# Shaping an antibody against a CBS domain-containing protein

The target is a CBS domain-containing protein from Gammaproteobacteria, possibly a single domain of it. Its site consists mostly of charged and polar residues in loops and helices.

Target sequence: MHAAEICTRHVVYIDRKASIREAAQSMRGHHVGALVITDQPNGERVPAGIITDRDIAIAVVAAGIQPENLTVEDVMNRNVATCTESEDLFDIITTMLARSVRRLPVVNDKGGLVGMVSADDLYGALSTHLRMLSQALAREQVREMEVRA

Starting antibody Fv: VH: EVQLQESGPSLVKPSQTLSLTCSVTGDFIGGMSLSWIRKFPGNKLEYMGYIPDTGGTDYHPSLKSRISITRDTSKNQYYLQLNSVTTEDTATYYCASSAQDVWGAGTTVTVSS VL: DIVLTQSPATLSVTPGDSVSLSCRASQSVRDFLHWYQQKSHESPRLLIKYATNLMSGIPSRFSGSGSGTDFTLSINSVETEDFGMYFCQQKFGKHDTFGGGTKLEIK

A model of the two together, with the target as the first chain:
């Protein structure tokens, strides 16, 4: 399985100049824990940042700053970890572990954003692989009985 | 490549409304955000406002009562409207991408009777 | 509003000289400070974003340094195409502001 088959194509964007309050409201309204910020340097929507509900909690609570006085750009991670459409399940998991993230934007050959892969998507793909292995074991046993029969 | 081009009148009388168009070529403006910036005689640059792809526009407080920034995705265009202009609004007007790495060529507007 | 003060207002140099342009903010803008070049009859061109990050296509003789309130644009060995206006811009918070500019001119 590759990122192209695993990922969610419904990415929630937010503008870099939106307030942190607006970001939190968007996360609440769309039931997501992360928002993506993009630039369009060559006609491609390139990930420029990612902001999570954890980032907001730390920026507001730890700093004691009003959410209206910070923008998304002030808080977002500008060093966005991504994966390509052709990366497989193991590559994606390895990147999530190495970068300590639960979500990766998925990009095309030009760096353009096409989707998001989350840990939940990976659990679904892993469950599929486990079911396939169980089916292969069952088919081997049936095949063995048919040959000996 | 994305390219931006401003157009509109070069002369506007005081108290009238200044209307400018920013035409975008090389990509669809869905997914884009845009700023309007002006440069006064004497080389002072001023941010005027910002229209995101989603969400509400943001205007500089000094202009908020008389500025409007809109877009038409079917024409791939952005618009600036500035009401009740005075001679102090004489400037070169630019549209620029959200990261301000792509700018239009600018259009000079003189406000004079 | 955050005020950006650029100095000097004018800098006259000979091609081959190395120069430094200053931008000082009235309060910390962290690294949210960007540098533009504007030549006569042209639109501004982004040179450096986030104080130090050189934009693609900009010659390596340009560099940026600083954080907080004090920022510097350096040009190592000025070339004839480098003459023009240089602006700093801060983008911390909602409202961008620009410095008054430094004119780099031939001596």
């Amino acid at each position: 399985m590759h990122a192209a088959e695993i990922c969610t194509r419904h990415v929630v964007y937010i503008d870099r100049k939106a307030s942190i309050r607006e970001a939190a409201q968007s996360m609440r309204g769309h039931h997501v824990g992360a928002l993506v910020i993009t630039d369009q340097p060559n006609g491609e929507r390139v990930p420029a940042g990612i902001i999570t509900d954890r980032d907001i909690a730390i920026a507001v609570v730890a700093a004691g700053i009003q959410p209206e006085n910070l923008t998304v750009e002030d808080v977002m991670n500008r060093n966005v970890a991504t994966c390509t459409e052709s990366e497989d399940l193991f590559d994606i998991i390895t990147t999530m572990l190495a970068r300590s993230v639960r979500r990766l934007p998925v990009v095309n050959d030009k760096g353009g954003l096409v989707g998001m892969v989350s840990a939940d998507d990976l659990y679904g793909a892993l469950s599929t692989h486990l079911r396939m292995l169980s089916q292969a074991l069952a088919r081997e046993q049936v095949r063995e009985m048919e040959v000996r029969a | 490549e994305v390219q931006l081009q401003e157009s509109g009148p070069s002369l506007v009388k005081p108290s009238q409304t200044l209307s400018l168009t920013c035409s975008v070529t090389g990509d669809f403006i869905g997914g884009m955000s845009l700023s309007w910036i002006r440069k006064f005689p004497g080389n002072k640059l001023e941010y005027m406002g910002y229209i995101p792809d989603t969400g509400g526009t943001d205007y500089h407080p000094s202009l908020k009562s008389r500025i409007s920034i809109t877009r038409d995705t079917s024409k791939n265009q952005y618009y600036l409207q500035l009401n009740s202009v005075t001679t102090e609004d004489t400037a070169t007007y630019y549209c620029a991408s959200s990261a301000q790495d792509v700018w239009g060529a600018g259009t000079t507007v003189t406000v004079s009777s | 509003d955050i005020v950006l003060t650029q100095s000097p207002a004018t800098l006259s140099v000979t091609p081959g000289d190395s120069v430094s342009l200053s931008c000082r903010a009235s309060q910390s803008v962290r690294d949210f400070l960007h540098w533009y070049q504007q030549k006569s009859h042209e639109s501004p061109r982004l040179l450096i974003k986030y104080a130090t990050n050189l934009m693609s296509g900009i010659p390596s003789r340009f560099s940026g340094s600083g954080s907080g309130t004090d920022f510097t644009l350096s040009i190592n060995s000025v070339e004839t195409e480098d003459f023009g206006m240089y602006f700093c811009q801060q983008k911390f918070g909602k409202h961008d502001t620009f410095g008054g500019g430094t004119k780099l001119e031939i001596k």

Numbering is sequential along each chain. Initially, the heavy chain meets target D15, K17 and Q40, while the light chain meets target K17, T71, E73, D74 and R78. All structures and outcomes are computed rather than measured, so they may be mistaken. Each candidate is made from and compared with the parent, the best design so far.

## Heavy-chain L to W at position 34

Q: Heavy-chain L34, in CDR-H1, has no steady contact with the target. What happens when it becomes W?

A: The modelled interface deteriorates sharply, leaving no reliable binding arrangement, and the parent stays. The bulky ring may disturb the antibody's own packing.

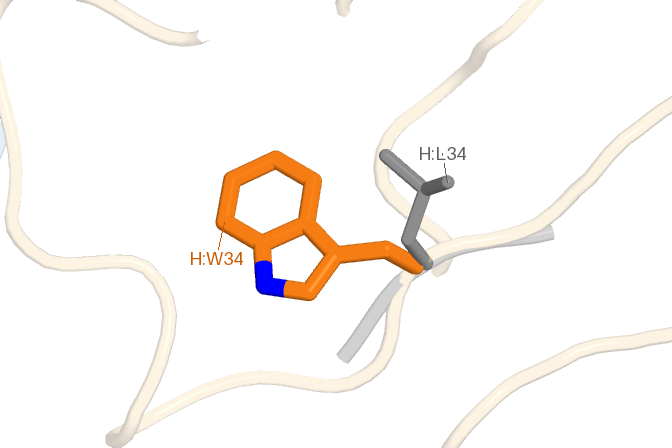
Heavy-chain L (gray) to W (orange) at position 34, with no target residue (blue in other close-ups) near enough to draw. These views use one predicted model apiece and draw its polar contacts as dashes; the discussion ignores those that don't recur across predictions.

## Heavy-chain F to S at position 28 and I to L at position 29

Q: Neither heavy-chain F28 nor I29 touches the target consistently. How do S28 and L29 fare together?

A: The modelled interface improves, and this candidate becomes the parent. L29 rests against target Q40, E44 and R45, S28 grazes target G43, and heavy-chain V2 gains contact with target P41 and N42. CDR-H1 seems to fit this target loop better, though neither mutation can be credited alone.

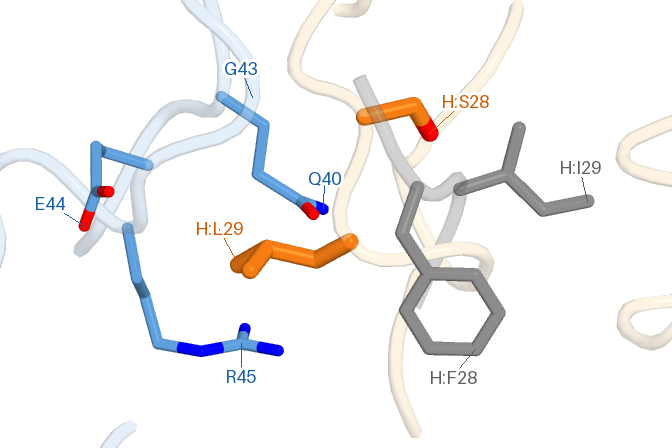
Heavy-chain F to S at position 28 and I to L at position 29, beside target Q40, G43, E44 and R45.

## Heavy-chain L to W at position 34, alongside S28 and L29

Q: Heavy-chain L34 still lacks a steady target partner. Does W suit the new parent?

A: Again the modelled interface deteriorates severely, with no dependable placement, so L34 stays. Internal crowding remains a plausible cause.

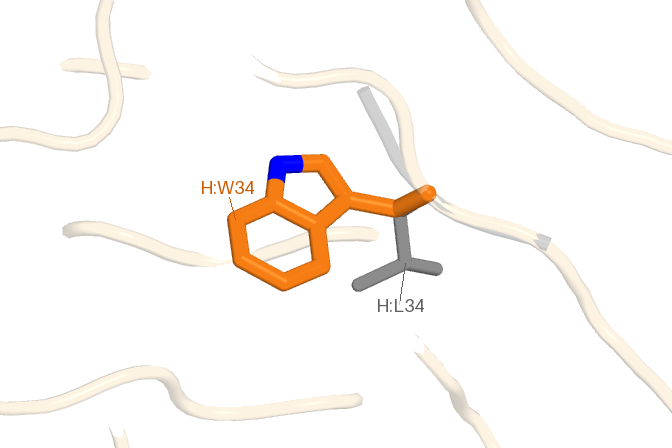
Heavy-chain L to W at position 34, with no target residue close enough to show.

## Heavy-chain Y to R at position 50

Q: Heavy-chain Y50, in CDR-H2, hydrogen-bonds to target D15 and lies against D15 and K17. What does R do here?

A: The modelled interface deteriorates greatly, and Y50 is kept. The candidate cannot be placed with confidence. Although R could pair with target D15, it may repel K17 and lacks the ring's packing surface.

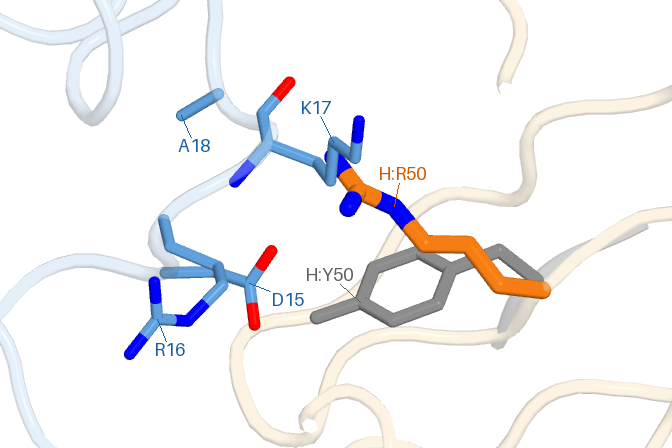
Heavy-chain Y to R at position 50, near target D15, R16, K17 and A18.

## Heavy-chain M to T at position 32

Q: Heavy-chain M32 leans on target Q40. How does the smaller, polar T compare?

A: The modelled interface is essentially unchanged, so M32 remains. T32 keeps the contact with target Q40 and adds a hydrogen bond to it. However, heavy-chain V2 loses target P41 and N42, and L29 loses target R45, perhaps cancelling the gain.

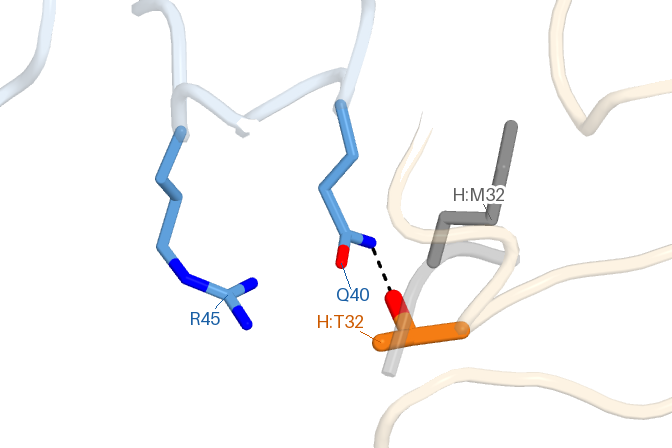
Heavy-chain M to T at position 32, with target Q40 and R45.

## Heavy-chain T to L at position 54 and light-chain D to S at position 96

Q: Heavy-chain T54 has no lasting target contact, while light-chain D96 forms a salt bridge with target K17. What follows from L54 with S96?

A: The modelled interface deteriorates heavily, and neither mutation is kept. No trustworthy arrangement emerges. Removing the charge opposite target K17 is a likely cause, but L54 may contribute.

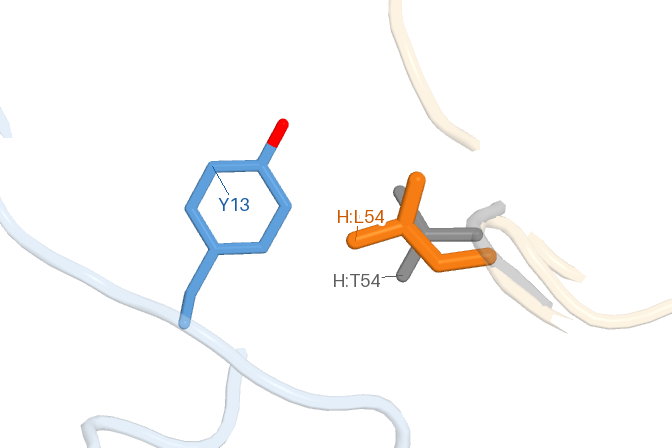
Heavy-chain T to L at position 54, near target Y13.

## Heavy-chain D to S at position 53

Q: Heavy-chain D53 makes a salt bridge with target R45. What is the effect of S?

A: With this mutation alone, the modelled interface deteriorates sharply and the antibody's position becomes uncertain. D53 stays. A short, neutral hydroxyl probably cannot replace a carboxylate facing arginine.

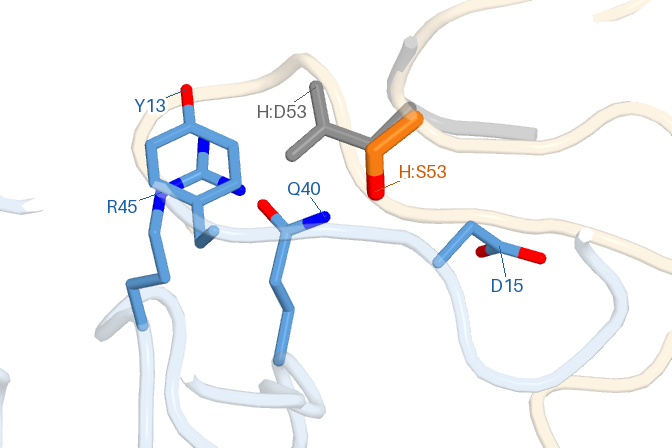
Heavy-chain D to S at position 53, among target Y13, D15, Q40 and R45.

## Light-chain K to N at position 94

Q: Light-chain K94, in CDR-L3, only brushes target K17 and T71. How does N fare?

A: The modelled interface deteriorates greatly, without a credible docking arrangement, and the parent keeps K94. Its faint contacts do not explain so large an effect.

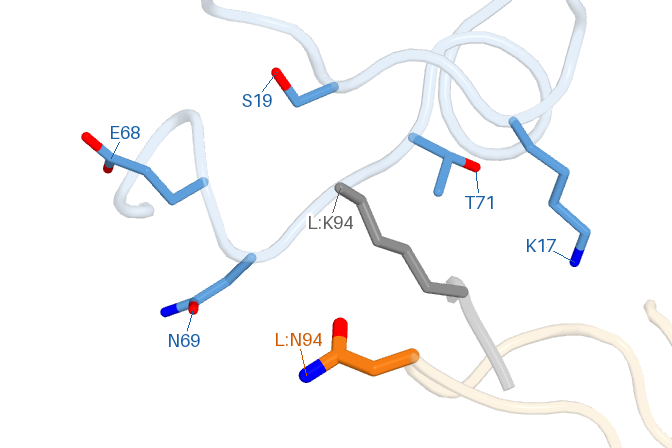
Light-chain K to N at position 94, near target K17, E68, N69 and T71.

## Heavy-chain G to P at position 31 and S to D at position 33

Q: Heavy-chain G31 grazes target Q40, and heavy-chain S33 hydrogen-bonds to target D15. What do P31 and D33 bring?

A: Both are dropped, as the modelled interface deteriorates severely and no placement is convincing. D33 may repel target D15, while proline may restrict a backbone that needs glycine's freedom. Either or both could be responsible.

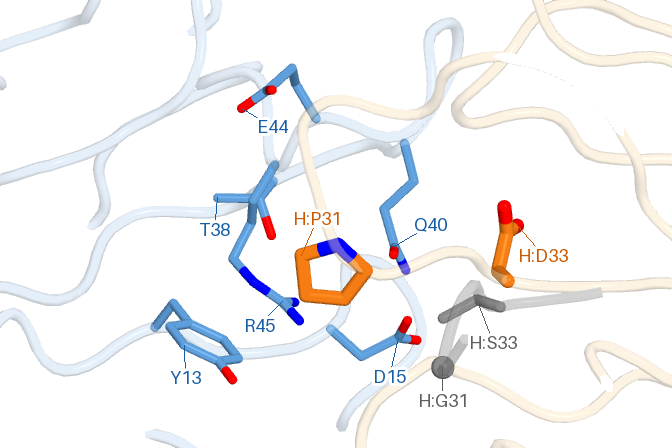
Heavy-chain G to P at position 31 and S to D at position 33, near target D15, Q40 and R45.

## Heavy-chain L to M at position 29 and light-chain D to M at position 31

Q: Heavy-chain L29 sits against target Q40, E44 and R45, and light-chain D31 forms a salt bridge with target R78. What if both become M?

A: The modelled interface deteriorates steeply, and the parent stands. New contacts cannot be trusted. Losing the charge pair may matter, as may trading branched leucine for flexible methionine.

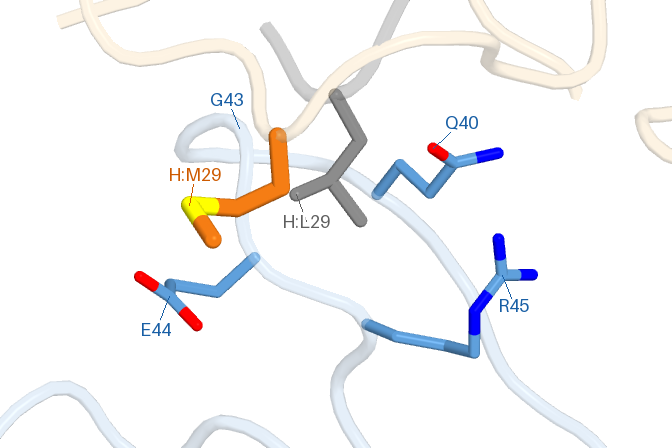
Heavy-chain L to M at position 29, beside target Q40, G43, E44 and R45.

## Heavy-chain Y to W at position 50 and light-chain D to N at position 31

Q: Heavy-chain Y50 contacts target D15 and K17, and light-chain D31 pairs with target R78. How do W50 and N31 compare?

A: The modelled interface deteriorates greatly, with no clear binding geometry, so neither is carried forward. W is larger and lacks the hydroxyl, while N keeps D's shape without its charge. Either difference could account for the result.

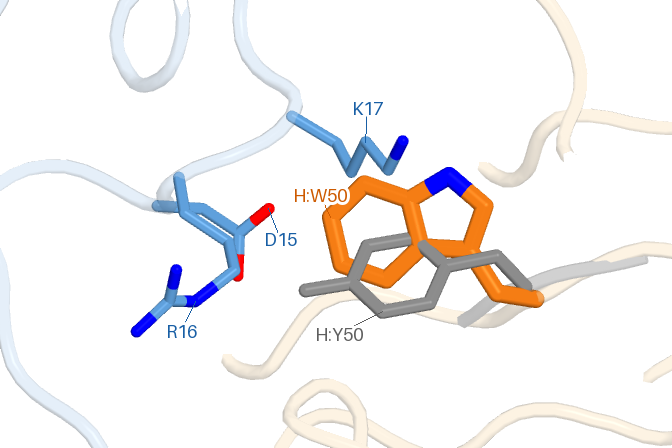
Heavy-chain Y to W at position 50, near target D15, R16 and K17.

## Heavy-chain P to L at position 52

Q: Heavy-chain P52 rests on target D15. What changes with L?

A: The modelled interface improves, making this candidate the parent. L52 spans target D15, K17 and A18. Heavy-chain Y50 leaves target D15 and hydrogen-bonds to the K17 backbone, while D15 gains packing from heavy-chain S33 and a hydrogen bond from heavy-chain S98. Leucine's longer reach probably fills space and lets its neighbours resettle.

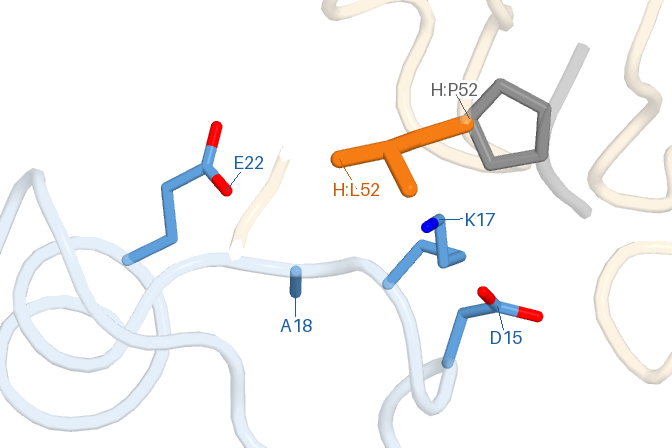
Heavy-chain P to L at position 52, with target D15, K17, A18 and E22.

## Heavy-chain L to W at position 34, alongside L52

Q: Heavy-chain L34 makes no consistent target contact in this parent either. How does W behave now?

A: The modelled interface deteriorates, plainly though less drastically than before, and L34 stays. W34 finds no steady partner. Heavy-chain G30 and S33 gain backbone hydrogen bonds to target R45 and D15 respectively, but heavy-chain G31 loses its bond to target Q40, and L29 loses target G43 and E44. This suggests that the extra bulk shifts CDR-H1 from within.

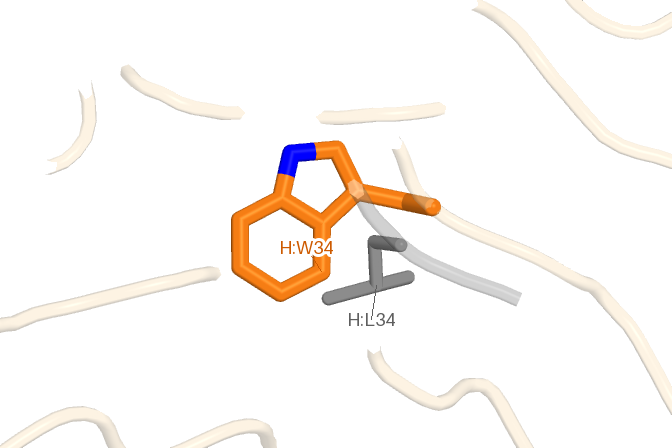
Heavy-chain L to W at position 34, with no target residue within drawing range.

## Light-chain Y to M at position 50

Q: Light-chain Y50, in CDR-L2, hydrogen-bonds to target R16 and E73 and presses against E73 and R78. What does M do?

A: Y50 is retained, because the modelled interface deteriorates sharply and gives no reliable complex. Methionine presumably replaces neither the hydroxyl's bonds nor the flat ring.

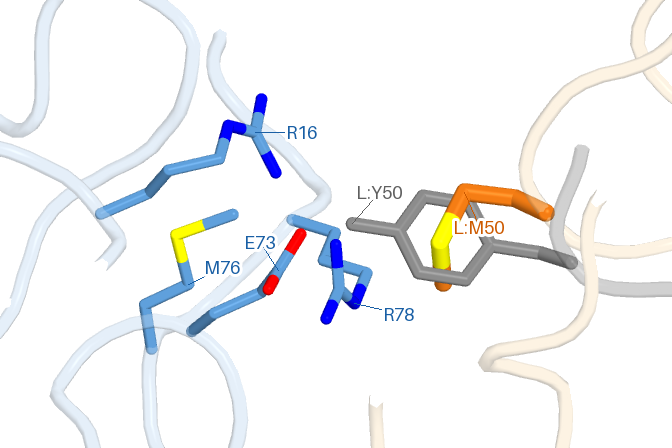
Light-chain Y to M at position 50, among target R16, E73, M76 and R78.

## Heavy-chain D to S at position 27

Q: Heavy-chain D27 makes glancing contact with target G43. What is the effect of S?

A: The modelled interface holds about level, and the parent stays. S27 only skims target Q40 and G43, suggesting that charge matters little here.

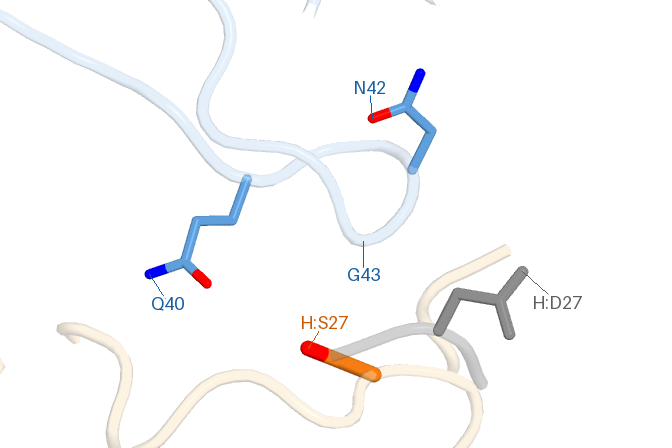
Heavy-chain D to S at position 27, near target Q40, N42 and G43.

## The resulting design

The best design carries three heavy-chain mutations: F to S at position 28, I to L at position 29 and P to L at position 52. Its modelled interface improves greatly over the start, although confidence in that interface is moderate.

Final sequences: VH: EVQLQESGPSLVKPSQTLSLTCSVTGDSLGGMSLSWIRKFPGNKLEYMGYILDTGGTDYHPSLKSRISITRDTSKNQYYLQLNSVTTEDTATYYCASSAQDVWGAGTTVTVSS VL: DIVLTQSPATLSVTPGDSVSLSCRASQSVRDFLHWYQQKSHESPRLLIKYATNLMSGIPSRFSGSGSGTDFTLSINSVETEDFGMYFCQQKFGKHDTFGGGTKLEIK

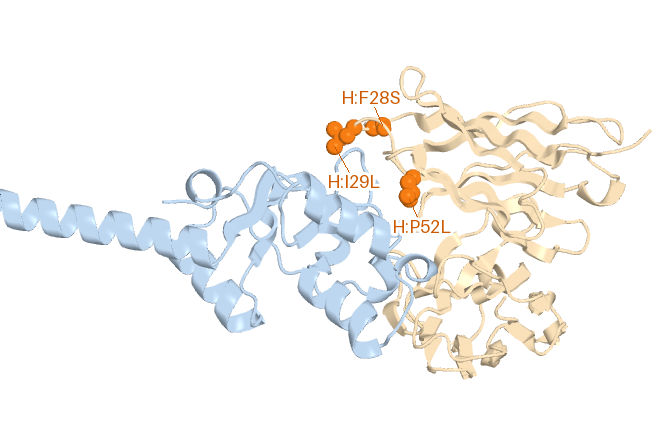
The whole final complex, with the target pale blue, the antibody pale orange and side chains that differ from the start as orange spheres.

## What this target wants from a binder

The predictions favor acidic side chains opposite the target's basic ones: heavy-chain D53 at R45, light-chain D31 at R78 and light-chain D96 at K17. The evidence is cleanest for D53, the only one changed alone.

They also favor leucine at heavy-chain position 52, against target D15, K17 and A18, and heavy-chain S28 with L29, whose leucine lies along target G43 to R45. Tyrosine suits position 50 of both chains, combining packing with hydrogen bonds. Small, polar heavy-chain S33 and S98 bond to target D15, and the heavy-chain G31 backbone bonds to target Q40 and R45. Light-chain R30, F32, F92 and G93 surround target D74, though no candidate tests them.

The predictions argue against neutralizing the salt bridges, replacing either tyrosine and, less certainly, placing an acid beside target D15 or proline at heavy-chain position 31. Sparse contact does not make a position free to change: they also disfavor W at heavy-chain position 34 and N at light-chain position 94.